# Shaping a nanobody against DNA polymerase III subunit delta

An arginine on a target helix offers a binder both a positive charge to pair with and a long carbon stem to lean on. It sits among hydrophobic residues and other arginines in DNA polymerase III subunit delta from Alphaproteobacteria, the target of this nanobody. All structures and outcomes here are computed, so every judgement of binding is a prediction rather than a measurement.

Target sequence, possibly a single domain: MSELFSLVAELRRPRLLIRAARAGLQEYNRNRDLKRLTRLADAPSPDRALRLLIEEEARIEATRKAGEAGYSLSRHIELLIAMMGELRLLPRPNGA

Starting nanobody: DVQLVESGGGLVQPGGSLRLSCAYSGSTSGISVMDWYRQAPGKERELVAGIELGSSGGADSTNYADSVKGRFTISRDSAKNTVYLQMNSLKPEDTAVYYCNALLVGDTSFAVYWGQGTQVTVSS

Predicted complex (target, then binder):
Amino acid sequence: MSELFSLVAELRRPRLLIRAARAGLQEYNRNRDLKRLTRLADAPSPDRALRLLIEEEARIEATRKAGEAGYSLSRHIELLIAMMGELRLLPRPNGA
Amino acid sequence: DVQLVESGGGLVQPGGSLRLSCAYSGSTSGISVMDWYRQAPGKERELVAGIELGSSGGADSTNYADSVKGRFTISRDSAKNTVYLQMNSLKPEDTAVYYCNALLVGDTSFAVYWGQGTQVTVSS
């Protein structure tokens, strides 16, 4: 639970991606968006959603760094938006 | 490196009012969104109200859960580094621990910080 806050806080991504994700956060709707992003039938818990999003975002980031033709800028931004949105819902206290 | 301290909770009768405060300190220049959440015993935490802080002269933007619309108001005083939740017409179902959090967005990173919570009890 608490390690997700640290994992996300340690991520570094290009400034333009972070700015684009921040700008899109206001329009994020977890019930609409998570089904598509996680490919699950229903929106999962914030903890499960974040674990899936982090994994997929890391995969897309690797394609960006490798210069792969299949890299999707829009999907990368969508994943970062969802990570911001779900991180705000994640229960915080492991007792900290 | 951001610290949030909630205050203003207490015991109040149905129909009463309370004003919660969330004071933020530390490396706060990246704060982008501040939210109030609540969690009642045995229930999942739920969003109550949020405020997106205006950047570059833009106005703040607010949102509310349906269950509190018209009764609760979120606001901020940037000079005091504090976000408020004014809670009017309180009901027993508003009984919960109220938490504030902050989303910080830096140039290449983002993070969320949480406060410790403040208890609100609405009971006759």

Residues are numbered sequentially along each chain, not by an antibody scheme. Substitutions are always in the nanobody, and each variant is built from the best design so far.

## Variant 1

Does changing Ser32 to Thr and Gly106 to Val gain or lose affinity?

Prediction: It loses affinity. In CDR1, Ser32 hydrogen-bonds to target Arg22, whereas Thr only rests against it. In CDR3, Gly106 grazes target Ile18, but Val finds no steady partner. Framework Gln116 gains a hydrogen bond to target Arg92, yet either substitution could outweigh that.

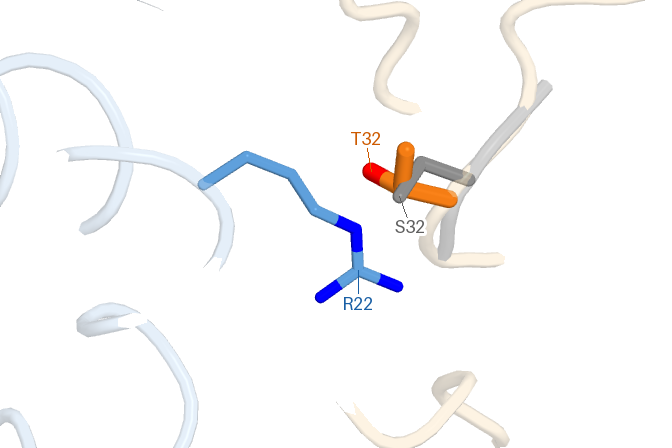
Ser32 to Thr beside target Arg22, with the old side chain gray, the new one orange and target residues blue. Throughout, dashed lines are the polar contacts of just the one model drawn; the text counts only contacts that most of the models share.

## Variant 2

Which binds more strongly, the Thr108 to Asn variant or the best design so far?

Prediction: They look equivalent. This CDR3 residue hydrogen-bonds to target Arg13 backbone to backbone, which either side chain allows. Asn also touches target Arg12, without evident benefit.

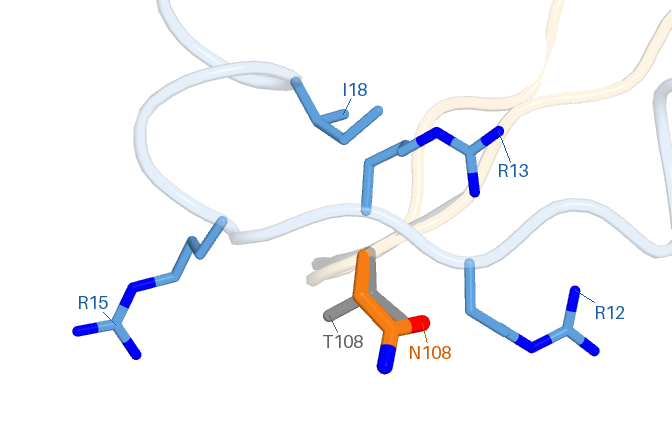
Thr108 to Asn near target Arg12 and Arg13.

## Variant 3

What would you expect from Leu103 to Asn together with Val112 to Ile?

Prediction: Expect much weaker binding. Both CDR3 residues originally lie against target Arg88, and Val112 also meets target Phe5 and Leu87. The variant cannot be placed reliably on the target. Polar Asn may suit this packing role poorly, but Ile could also be responsible.

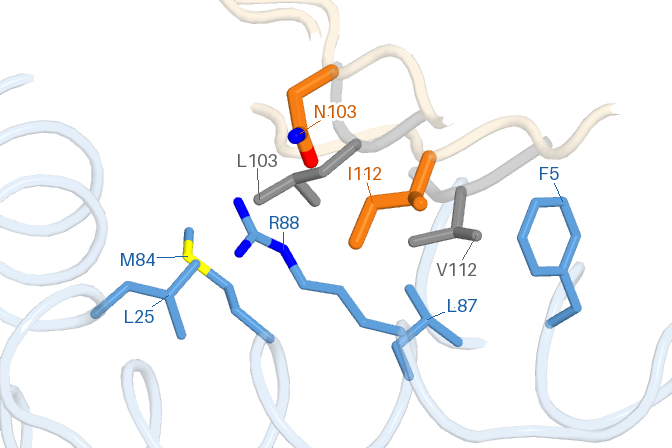
Leu103 to Asn and Val112 to Ile near target Phe5, Leu87 and Arg88.

## Variant 4

Is binding preserved with Glu52 to Tyr and Phe110 to Leu?

Prediction: No, it is greatly reduced. Phe110 in CDR3 covers a hydrophobic patch of target Val8, Ile18, Leu80, Met83, Met84 and Leu87, while the smaller Leu reaches only Val8 and Met84. In CDR2, Tyr52 trades a salt bridge with target Arg22 for contact with target Leu25 and Gln26 and a hydrogen bond to Arg88. The poorly filled patch is a plausible cause, though not an isolated one.

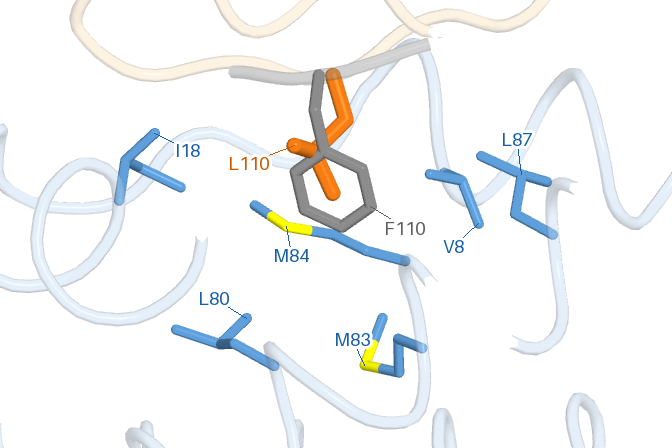
Phe110 to Leu among target Val8, Ile18, Leu80, Met83, Met84 and Leu87.

## Variant 5

Does affinity rise or fall with Glu52 to Lys and Ala111 to Gly?

Prediction: Neither. Lys gives up the salt bridge to target Arg22 and only brushes target Leu25, Gln26 and Arg88. In CDR3, Ala111 lightly touches target Ala9 and Leu87, and Gly keeps just the latter. Tolerance of a charge reversal suggests that the salt bridge contributes little.

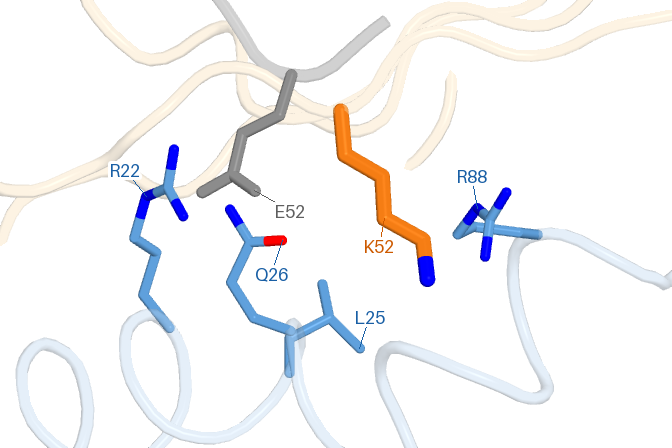
Glu52 to Lys near target Arg22, Leu25, Gln26 and Arg88.

## Variant 6

How does Ser32 to Met with Asp35 to Glu rank against the best design so far?

Prediction: The best design so far binds far more strongly. Met lies against target Arg22 and Leu25 but loses serine's hydrogen bond. Glu35 in CDR1 keeps the salt bridge to target Arg88, although its extra length might strain the fit. Their effects cannot be separated.

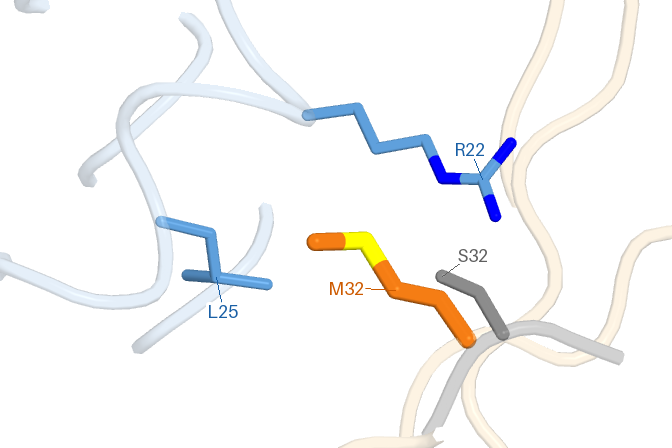
Ser32 to Met beside target Arg22 and Leu25.

## Variant 7

What should happen if Thr108 becomes Glu?

Prediction: Expect roughly unchanged binding. The backbone hydrogen bond to target Arg13 persists, and Glu rests against that arginine without forming a salt bridge. As with Asn, the backbone seems to do the work.

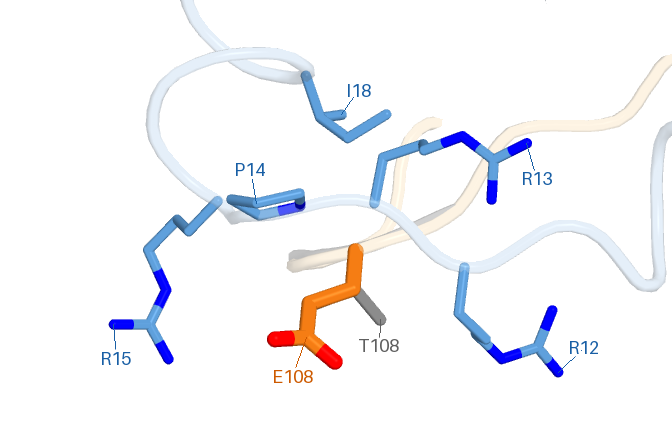
Thr108 to Glu near target Arg12, Arg13 and Arg15.

## Variant 8

Does binding survive Val33 to Lys combined with Phe110 to Leu?

Prediction: It drops sharply, and no dependable bound arrangement emerges. Val33 in CDR1 normally touches target Arg88, whose charge could repel Lys. Leu110 again removes the ring from the hydrophobic patch, so both changes are suspects.

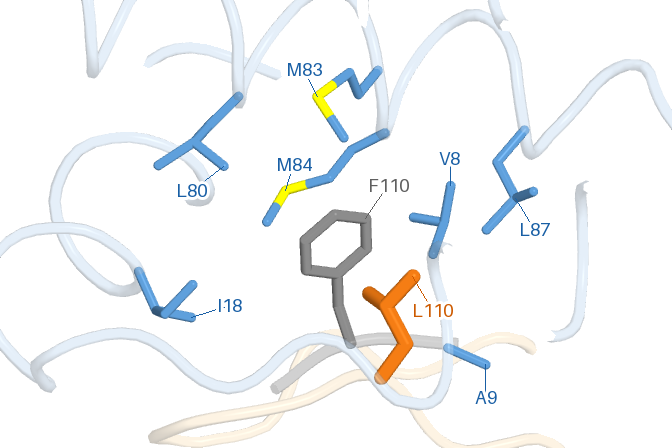
Phe110 to Leu near target Val8, Ile18, Met84 and Leu87.

## Variant 9

Is affinity gained or lost with Ser32 to Gly?

Prediction: It is lost. Gly hydrogen-bonds to target Arg22 through its backbone, but serine's side-chain bond and packing disappear. Thr and Met also lack that side-chain bond, which suggests that a small, well-placed hydroxyl matters here.

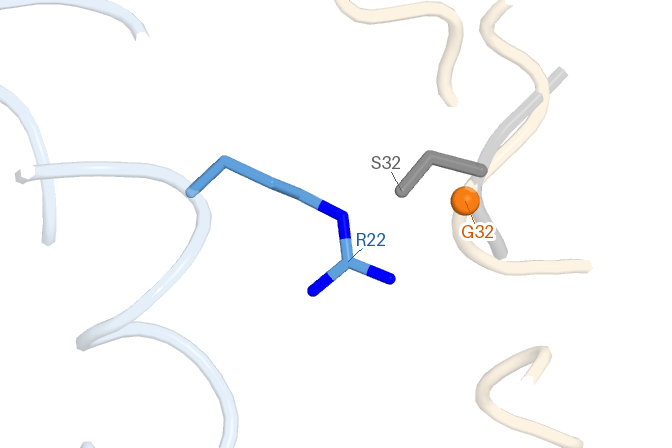
Ser32 to Gly beside target Arg22.

## Variant 10

Which ranks higher, Thr108 to Gln with Val112 to Phe, or the best design so far?

Prediction: The best design so far, by a wide margin. The variant's position on the target is too uncertain to assign contacts. Since position 108 accepts Asn and Glu, the likelier cause is bulky Phe crowding valine's place beside target Phe5, Leu87 and Arg88.

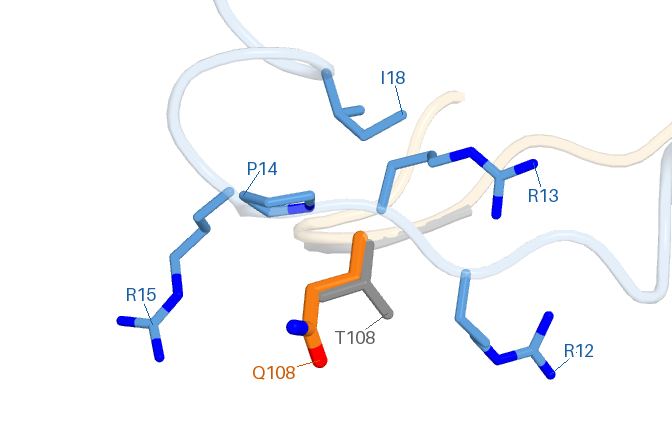
Thr108 to Gln near target Arg12, Arg13 and Arg15.

## Variant 11

What would you expect from Glu52 to Val?

Prediction: Probably stronger binding. Val abandons the salt bridge with target Arg22 and settles against target Leu25 and Gln26. Nanobody Ala59 gains a backbone hydrogen bond to Gln26, while Leu103 shifts from target Arg88 to Met84. A compact nonpolar group apparently fits this helix face better than charged Glu or Lys. Val52 is carried forward.

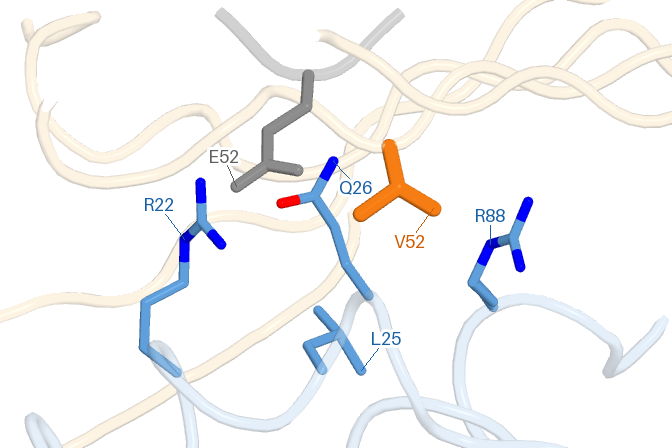
Glu52 to Val near target Arg22, Leu25 and Gln26.

## Variant 12

Is binding preserved with Val33 to Ala and Val112 to Leu?

Prediction: It is preserved and improved. Ala33 still touches target Arg88. Val112 meets only target Leu87 in the preceding design, whereas the longer Leu reaches Arg88 too. Nanobody Leu103 regains Arg88, Ala111 settles on target Ala9, and Gln116 hydrogen-bonds to target Arg92. Snugger packing around Arg88 may explain the gain, though neither substitution can claim it alone. Both are carried forward.

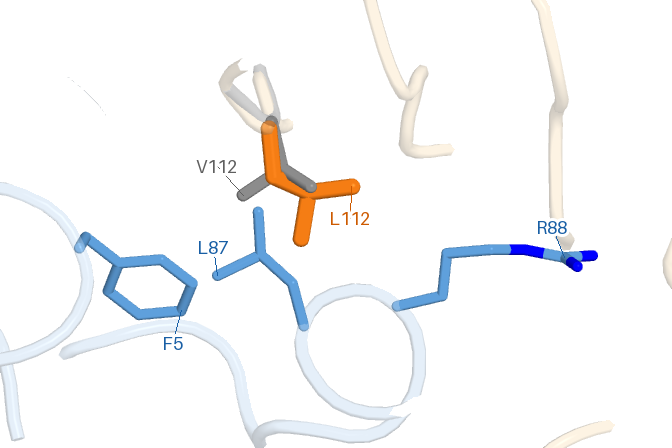
Val112 to Leu near target Phe5, Leu87 and Arg88.

## Variant 13

Does Ala33 to Gly gain or lose affinity?

Prediction: It loses affinity. Alanine's methyl group rests on target Arg88, and Gly makes no lasting contact. Even this small piece of packing appears useful, although added flexibility could also contribute.

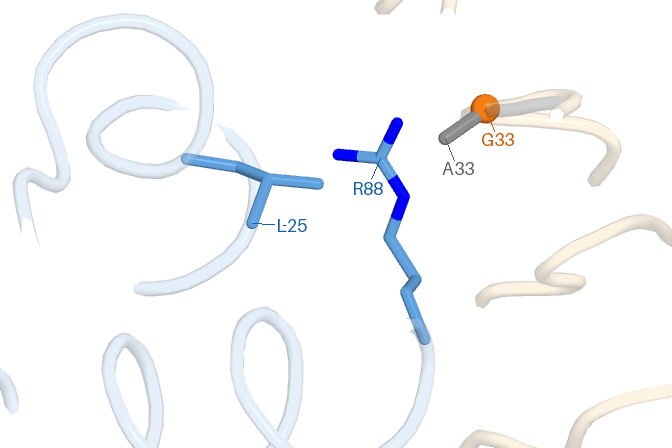
Ala33 to Gly near target Leu25 and Arg88.

## Variant 14

How does Leu103 to Ser with Phe110 to Lys compare with the best design so far?

Prediction: The variant binds far more weakly, with no trustworthy placement on the target. Ser removes the bulk that covers target Met84 and Arg88, while Lys brings a charge to the hydrophobic patch. Either could undermine the interface.

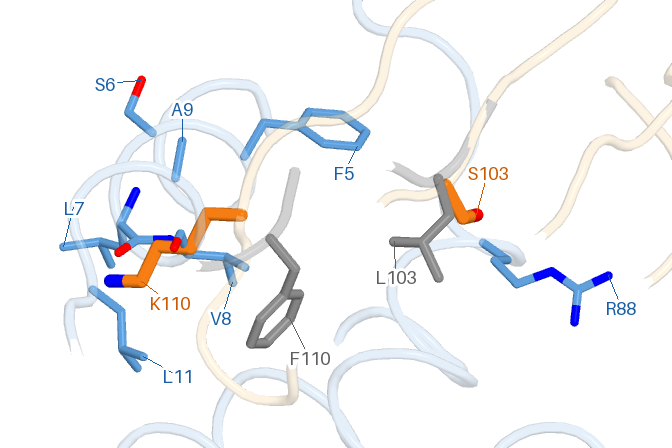
Leu103 to Ser and Phe110 to Lys, laid onto the earlier design's pose, near target Val8, Ala9 and Arg88.

## Variant 15

What should happen if Ser109 becomes Tyr?

Prediction: Expect about the same binding. At this CDR3 position, both residues lie against Arg12 in a target loop, and the large ring finds no additional partner.

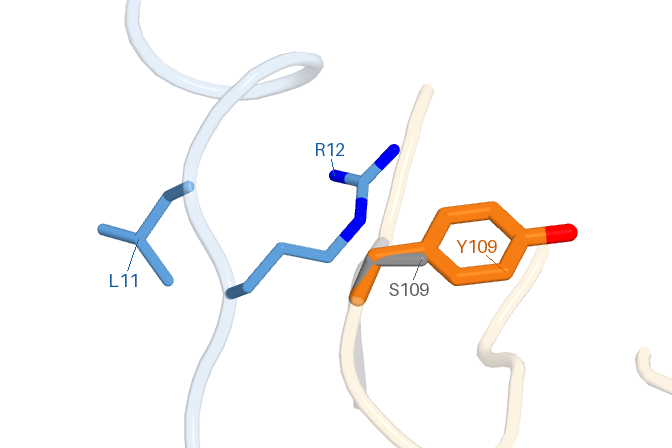
Ser109 to Tyr beside target Leu11 and Arg12.

## Variant 16

Is binding preserved with Leu53 to Tyr?

Prediction: Yes, essentially. This CDR2 residue hydrogen-bonds to target Arg22 through its backbone, which Tyr retains. Nanobody Leu103 loses contact with target Met84, at no apparent cost.

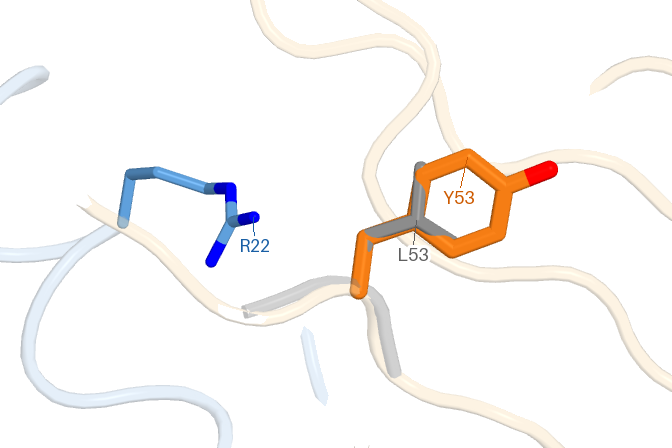
Leu53 to Tyr beside target Arg22.

## The resulting design

The best design overall is variant 12, which carries Val33 to Ala, Glu52 to Val and Val112 to Leu. Its interface is modelled with confidence, and it is predicted to bind far better than the starting nanobody.

Final sequence: DVQLVESGGGLVQPGGSLRLSCAYSGSTSGISAMDWYRQAPGKERELVAGIVLGSSGGADSTNYADSVKGRFTISRDSAKNTVYLQMNSLKPEDTAVYYCNALLVGDTSFALYWGQGTQVTVSS

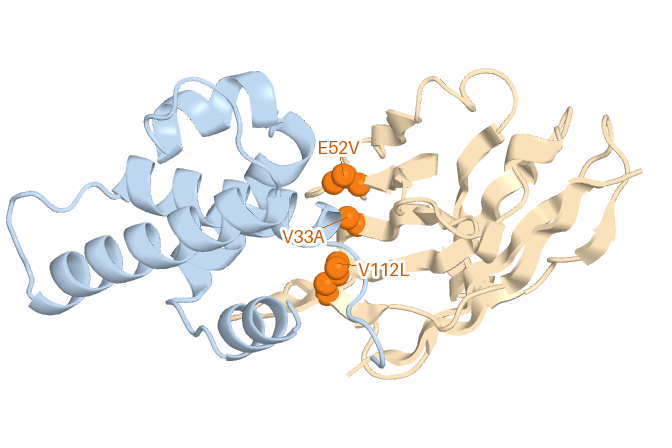
The final complex, with the target pale blue, the nanobody pale orange and the substituted side chains as orange spheres.

## What does this target want from a binder?

The predictions favor surrounding target Arg88 with complementary chemistry: nanobody Asp35 for its charge, Tyr37 for its backbone, and Ala33, Leu103 and Leu112 for nonpolar packing. They also favor nanobody Phe110 on the hydrophobic patch, Ser32 for hydrogen bonding to target Arg22, and compact, nonpolar Val52 against target Leu25 and Gln26. Nanobody positions 53, 108 and 109 tolerate the side chains tried.

Avoid Gly at nanobody positions 32 and 33, each predicted to weaken binding on its own. Evidence from paired substitutions also argues, less firmly, against shrinking or charging Phe110, making position 103 polar, or placing Lys at 33, Glu at 35, or Ile or Phe at 112. Despite this site's many arginines, the predictions do not reward every acidic side chain, and well-fitted packing can outperform a salt bridge.